Side-chain swaps in a minibinder for malonyl-ACP O-methyltransferase

The target is bacterial malonyl-[acyl-carrier protein] O-methyltransferase.

Target sequence: MDLLNPPRLDKSSIKKSFERAAKSYDHAAILEEEVLNRLLDRLQYIRLQPATVIDIGCGTGKALNSLQKTYPKSKIVSLDLAYSMLRQARSRYGLLRKKRIVNADMESMPFADDSFDLLFSNLALQWVDDLSGTFREFTRIGRSGSLLMFTTFGPDTLKELRESWLEIDRNPHVHQFIDMHDIGDAMMVAGFSQPVVDAETIRLEYPEFRQIFEDLKNTGAGNAEKNRSKGLMTPAKLRRLEQSYRQLGYKGDKFIASYEVVYGHAWLP

Starting binder sequence: MADWDLEIRYEKDPDRARIEIELEDDDGKVTIIIEDLNDEEHRRAARELNQALTEALEAFFDELAERR

The two are predicted to dock like this:
Amino acid sequence: MDLLNPPRLDKSSIKKSFERAAKSYDHAAILEEEVLNRLLDRLQYIRLQPATVIDIGCGTGKALNSLQKTYPKSKIVSLDLAYSMLRQARSRYGLLRKKRIVNADMESMPFADDSFDLLFSNLALQWVDDLSGTFREFTRIGRSGSLLMFTTFGPDTLKELRESWLEIDRNPHVHQFIDMHDIGDAMMVAGFSQPVVDAETIRLEYPEFRQIFEDLKNTGAGNAEKNRSKGLMTPAKLRRLEQSYRQLGYKGDKFIASYEVVYGHAWLP
Amino acid sequence: MADWDLEIRYEKDPDRARIEIELEDDDGKVTIIIEDLNDEEHRRAARELNQALTEALEAFFDELAERR
């Protein structure tokens, strides 16, 4: 029962979910890897020679090889809230020299002001409790002239599942994601210069309804909100949910799950 | 050639915070703990101290590797 979830964040639950998922994370996170590749592609069009780079919310460290290839002279730091993710990231780093791993919450990081030239974060910001405070922490650790480059999920993410649950009960079962305009506003208030934010929808197709939940469970992206539904999922409720979902997100013998991916970047003056 | 691992752990508690800095290679390890960071001024200073200590540890282990 990897049920989804309420609007206020439970950081202990988030940490536990990612700790459980760390061992299988890379095998099940096809969407996250695709989004990472698209973010890295966008980064290739920006002329930057950073001395220091931080991968914020690095997970199992999939971005490291690409970042090192792009910036071979840079010091690269990998940060994640979940120690189990960092243990897997360390294994991925293998033959790399001078590994720099930080176990911390991105909302309060143990770095001095003006420490980094590139702040990179793929599908991690959706889990913060205070987005405005997080961007202020990013401006604090970012050096003048630094680049913030990130992705997160927007509010249309898992809309089929969210709407299906509304026909069953009024409890929050799906994480509530932040709109891209609010993200852009928060960046400007924090001091970033002329932020650029855009979005695309990626639709995943599943032959079977249960596979949607398997992806959410295997990525550790289940709902961590404090007012989340904690009631038992009965077989009858699950059948009602699937029947509701078939009216909203079933086409061509496949279940469709929508993911709104928000891409953002901005410079710190 | 230097082949070391740096790990920093930061635990934040509303009343108490702690930074643990660990650097190790195949032959040795140094751990530095900064704890009981009870207000924002101490936490701010500890972040600057963390940077200075980390740089010193990196330089120390780099020098050891060159002497091997």

Every structure and outcome here is a computed prediction, with no affinity measurement behind it.

What do R9K and N50P do to the starting binder, our first incumbent? Its strand residue Arg9 rests against target Asn103, and its helix residue Asn50 hydrogen-bonds to the backbone of target Pro110.

Prediction: Binding is expected to be much weaker. Lys9 still reaches Asn103, but Pro50 loses the hydrogen bond, and binder Trp4 loses several contacts. Proline may distort the helix, though neither swap is tested alone.

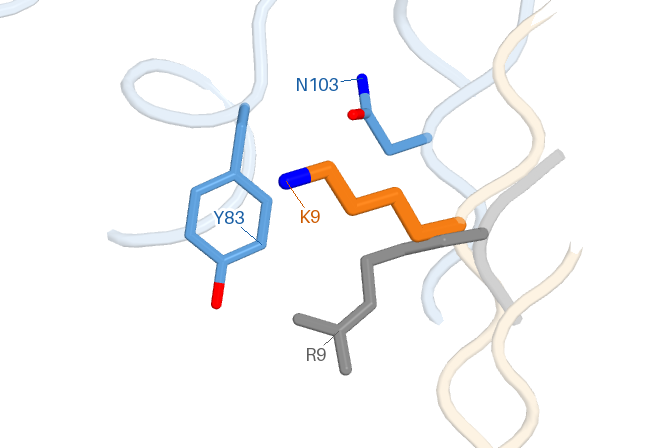
R9K is shown near target Tyr83 and Asn103, with the old side chain gray, the new one orange and target residues blue. In every panel, a dashed line is a polar contact in that particular model; the description keeps to bonds found in a majority of the models.

Is there room for I8Y and R47W? Binder Ile8 pairs its backbone with target Ile101 and Asn103 while touching Val102 and Pro110. Binder Arg47 lies against target Pro110, Phe111 and the similarly charged Arg140.

Prediction: The pair is predicted to be strongly deleterious. The mutant cannot be placed reliably on the target, perhaps because one or both rings crowd the interface.

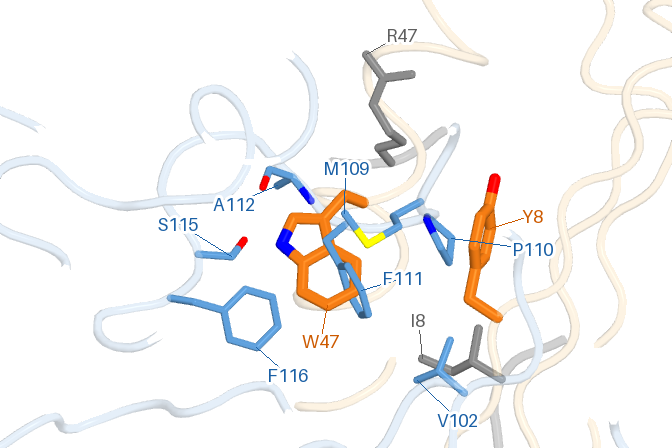
I8Y and R47W are overlaid on the incumbent's pose near target Val102, Pro110 and Phe111.

How does the binder fare with E7I and D62W? Its Glu7 touches target Tyr83 and forms a salt bridge with Arg90, while its Asp62 bridges to target Lys98.

Prediction: Computed affinity decreases sharply. Ile7 only grazes the target and Trp62 finds no lasting partner. Losing both salt bridges to this positively charged surface is a plausible cause.

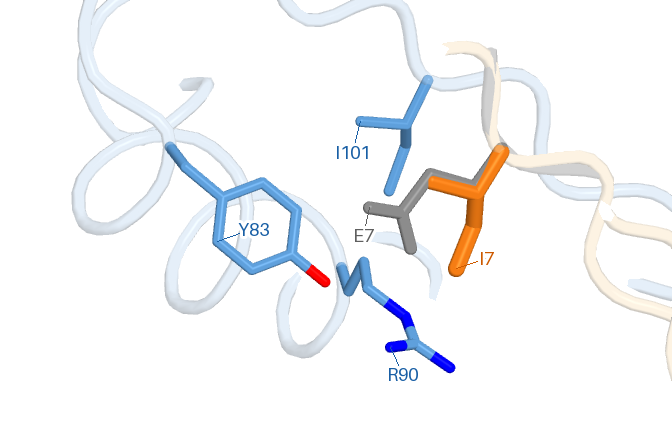
E7I is shown with target Tyr83, Arg90 and Ile101.

What follows from A2Q, D3Y, E7D and R9S together? In the binder, Ala2 contacts target Arg97 and Lys98, Asp3 skims Leu96 and Arg97, Glu7 meets Tyr83 and Arg90, and Arg9 touches Asn103.

Prediction: Predicted binding is greatly reduced, and no dependable bound arrangement emerges. The shorter side chains at 7 and 9 may fall short of their partners, but the swaps cannot be separated.

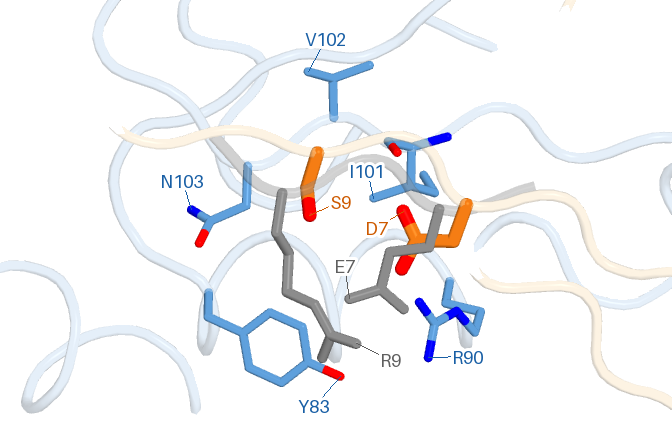
E7D and R9S are overlaid on the incumbent's pose near target Tyr83, Arg90 and Asn103.

Where do L6Q, R47V, N50Y and D62E lead? Binder Leu6 pairs its backbone with target Lys99 and Ile101 and leans on Arg100. Binder Arg47 and Asn50 meet the target around Pro110, and Asp62 bridges to Lys98.

Prediction: This mutant is predicted to destabilize the complex severely. Val47 and Tyr50 still engage Pro110, and Gln6 keeps its backbone bonds. However, binder positions 4 and 6 both lose Arg100, and Glu62 loses the salt bridge, which may outweigh removing the repulsion between binder Arg47 and target Arg140.

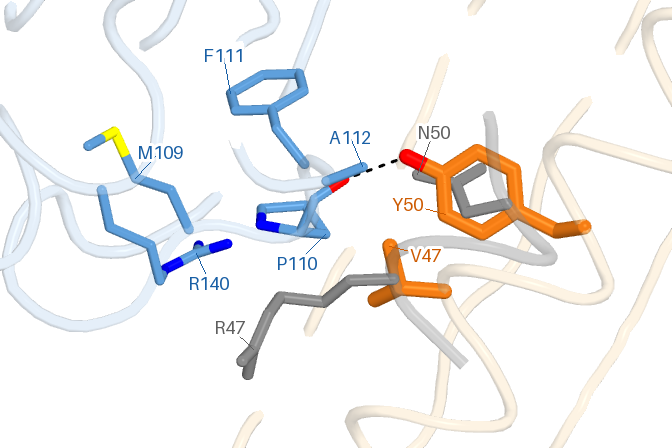
R47V and N50Y are shown with target Pro110, Phe111, Ala112 and Arg140.

What about L6M, E7Y, R47P and N50L? These replace the binder side chains that meet target Arg100, Tyr83 and Arg90, the patch around Phe111, and the Pro110 backbone, respectively.

Prediction: Modelled binding is far weaker. Tyr7 hydrogen-bonds to Arg90 in place of the salt bridge, Met6 loses Arg100, and Leu50 touches Pro110 without a hydrogen bond. These losses, or strain from proline in the helix, could account for the result.

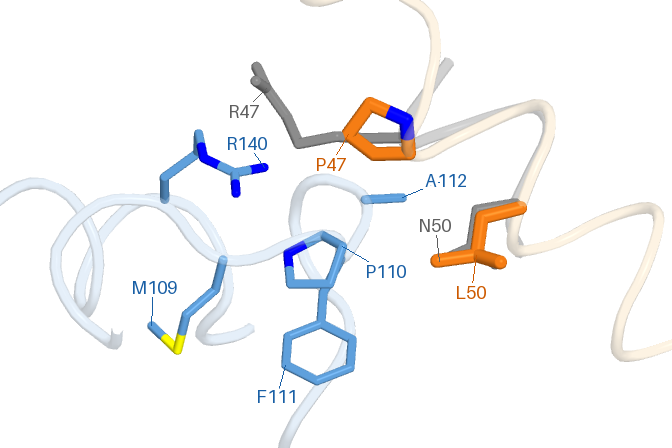
R47P and N50L are shown with target Pro110, Phe111 and Arg140.

Do K12V and T31V make a difference? Binder Lys12 just brushes target Ser108, and binder Thr31 has no consistent target partner.

Prediction: The pair is predicted to be neutral, so the incumbent stays. The valines leave the contacts essentially as they were, suggesting that these positions contribute little.

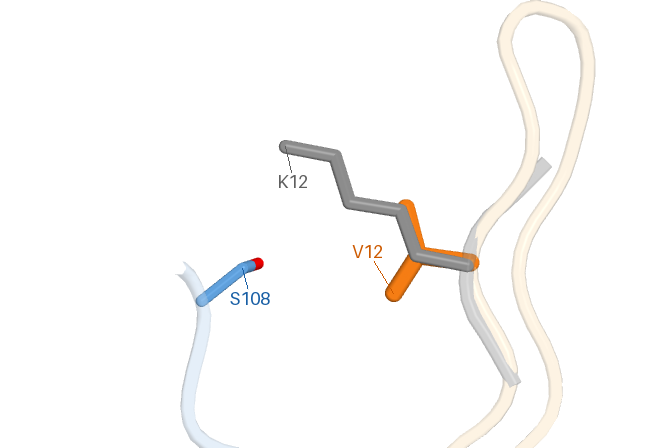
K12V is shown beside target Ser108.

How do R16T and I19L, on the binder's second strand, compare? Arg16 makes no sustained contact with the target, while Ile19 sits against target Pro110.

Prediction: Predicted binding is improved, and this mutant becomes the incumbent. Thr16 remains off the interface, Leu19 only skims Pro110, and binder Arg9 gains contact with target Tyr83. These small shifts do not clearly explain the gain.

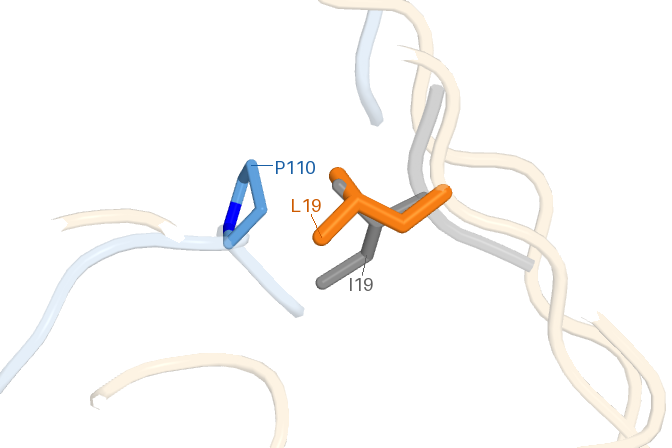
I19L is shown beside target Pro110.

What happens with I8E alone? In the new incumbent, Ile8 still pairs with the backbone of target Ile101 and Asn103, and its side chain rests on Val102.

Prediction: Predicted affinity decreases steeply, and the binder's placement becomes uncertain. Glutamate probably pays a heavy price for burying its charge against a hydrophobic neighbor.

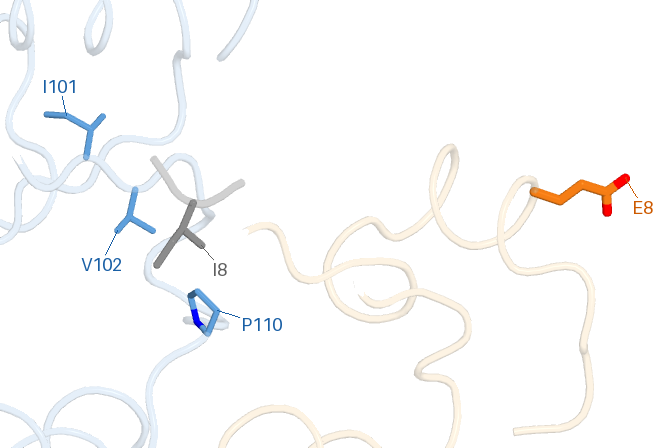
I8E is overlaid on the incumbent's pose near target Ile101, Val102 and Pro110.

What is the effect of D3S, D5E, E22T and D39N? Binder Asp3 grazes target Arg97, and binder Asp5 now forms salt bridges with target Arg90 and Lys99. Binder Glu22 and Asp39 have no regular target contacts.

Prediction: The set is predicted to be beneficial, and all four swaps are carried forward. Ser3 hydrogen-bonds to the Arg97 backbone, while Glu5 touches both former partners but bridges only to Arg90. Binder Trp4 adds backbone pairing with Arg97, and binder Arg9 a hydrogen bond to Asn103. A better-anchored strand may be the reason, though no single swap can take the credit.

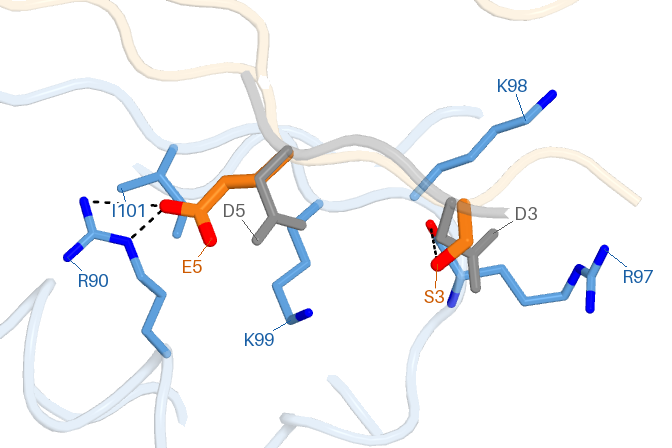
D3S and D5E are shown with target Arg90, Arg97 and Lys99.

How does this incumbent respond to A2E and R9S? Its Ala2 makes a backbone hydrogen bond to target Arg97, and its Arg9 touches target Tyr83 and hydrogen-bonds to Asn103.

Prediction: Binding is computed to be weaker. Glu2 touches target Lys98 but gives up the Arg97 bond, and Ser9 scarcely reaches Asn103. Contacts thin at both ends of the strand, and either loss could matter.

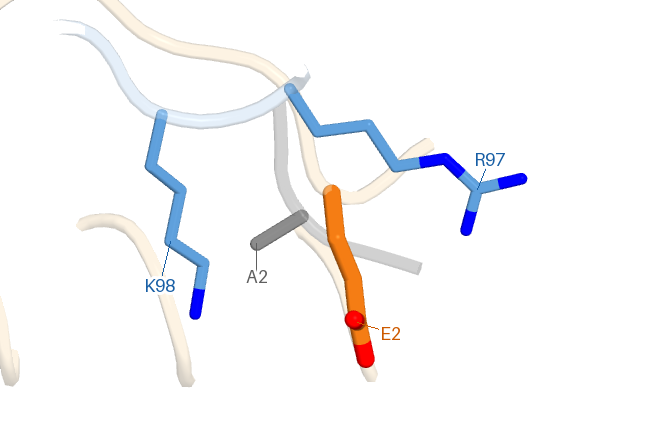
A2E is shown with target Arg97 and Lys98.

What does W4K do on its own? Binder Trp4 pairs with the backbone of target Arg97 and Lys99 and lies against Lys98 and Arg100.

Prediction: The swap is predicted to destabilize the complex greatly. Lys4 keeps the Lys99 pairing but loses Arg97 and Arg100, and puts a positive charge beside Lys98. A broad, uncharged ring probably suits these long basic side chains much better.

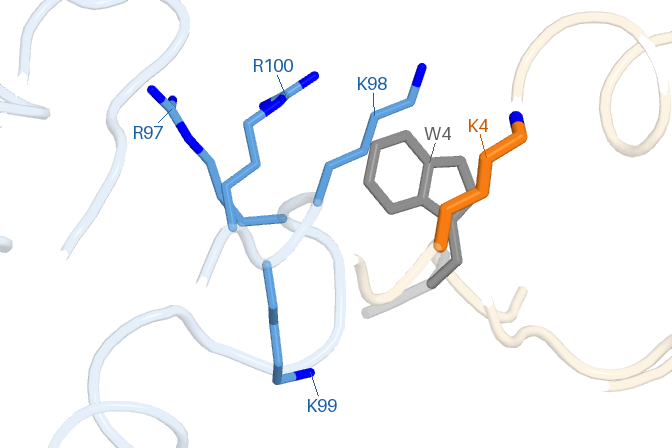
W4K is shown with target Arg97, Lys98, Lys99 and Arg100.

What comes of A2I and E5V? Binder Ala2 bonds through its backbone to target Arg97, and binder Glu5 touches target Lys99 and forms a salt bridge with Arg90.

Prediction: Predicted binding is essentially unchanged, and the incumbent remains. Ile2 loses the hydrogen bond, while Val5 touches both partners without a salt bridge. Neither bond seems essential here, possibly because valine's preference for strands compensates.

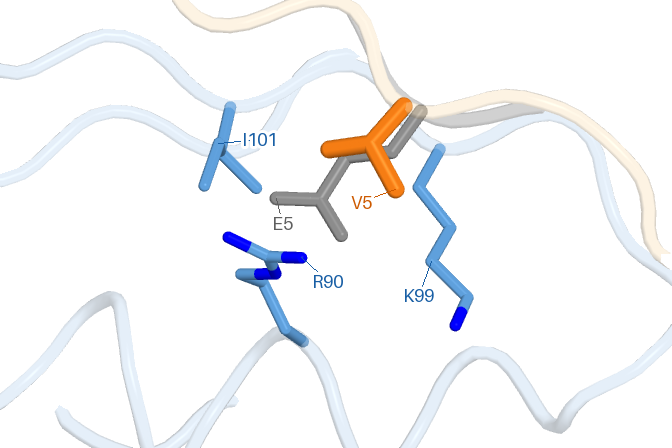
E5V is shown with target Arg90, Lys99 and Ile101.

And G28V? Gly28 lies in a binder loop and has no persistent contact with the target.

Prediction: Predicted affinity increases, making this mutant the incumbent. Val28 also stays clear of the target, and binder Tyr10 loses contact with target Ala104, so the contacts do not explain the gain. An effect on the binder's own fold is possible.

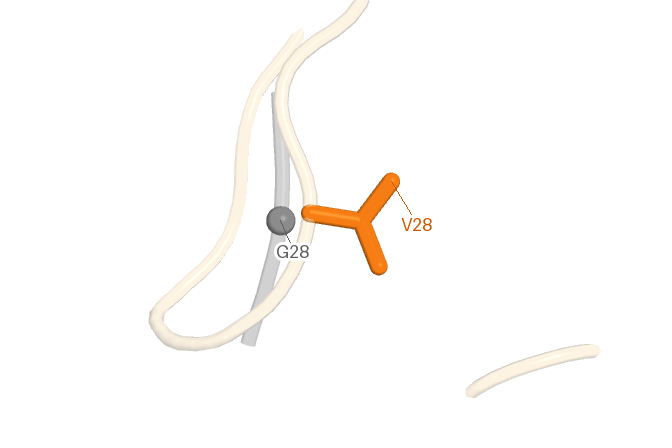
G28V is shown with no target residue close enough to draw.

How do L6D and I8L play out? Both positions belong to the binder's paired strand, where Leu6 rests on target Arg100 and Ile8 on target Val102.

Prediction: The pair is predicted to be highly deleterious, leaving no trustworthy model of the complex. Aspartate is a poor strand former and leucine branches differently from isoleucine, so either could disturb the fit.

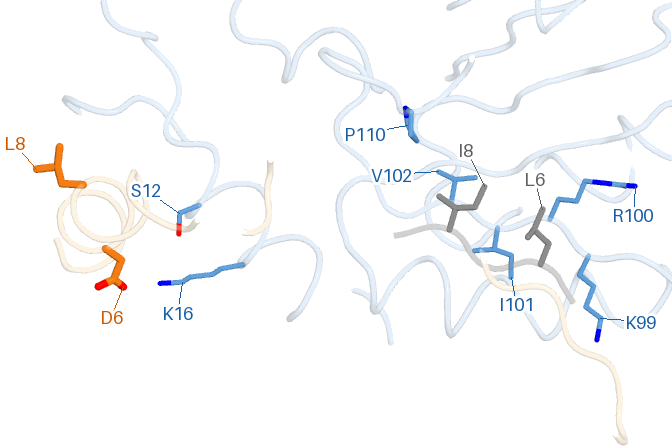
L6D and I8L are overlaid on the incumbent's pose near target Arg100, Ile101 and Val102.

What does L6N do by itself? Binder Leu6 combines backbone bonds to target Lys99 and Ile101 with side-chain contact to Arg100.

Prediction: Predicted binding is reduced. Asn6 keeps the backbone bonds but loses Arg100, as glutamine and methionine did, and binder Ser3 loses its bond to target Arg97. Leucine's branched, nonpolar shape seems to fit the stem of Arg100 best.

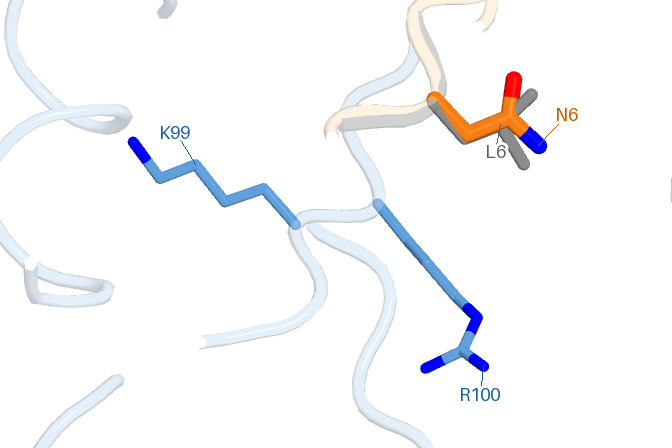
L6N is shown with target Lys99 and Arg100.

The best design overall carries D3S, D5E, R16T, I19L, E22T, G28V and D39N. Its modelled interface is confident, and its predicted binding is much stronger than that of the starting binder.

Final binder sequence: MASWELEIRYEKDPDTARLEITLEDDDVKVTIIIEDLNNEEHRRAARELNQALTEALEAFFDELAERR

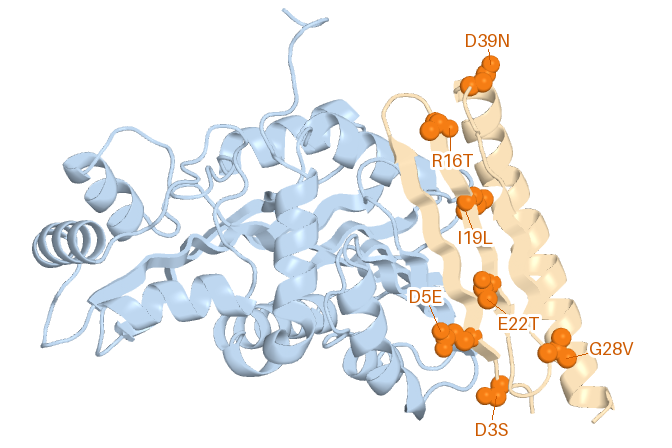
The final complex is shown with the target pale blue, the binder pale orange and side chains that differ from the start as orange spheres.

The predictions favor a binder strand that pairs its backbone along the target from Arg97 to Asn103. Single swaps give the clearest support for three binder side chains: aromatic Trp4 against target Lys98 and Arg100, hydrophobic Leu6 against Arg100, and Ile8 against Val102. Evidence from combined swaps, which is less certain, supports binder Ser3 by target Arg97, Glu7 by Tyr83 and a long Arg9 by Asn103. In the binder helix, it supports keeping Asn50 at the backbone of target Pro110 and acidic Asp62 opposite Lys98. Binder positions 2, 5, 12 and 31 appear more tolerant.

The predictions argue against a positive charge at binder position 4, a polar side chain at 6 and an acid at 8. Bulky rings at 8 or 47 and prolines in the helix are also best avoided, though these appear only alongside other swaps.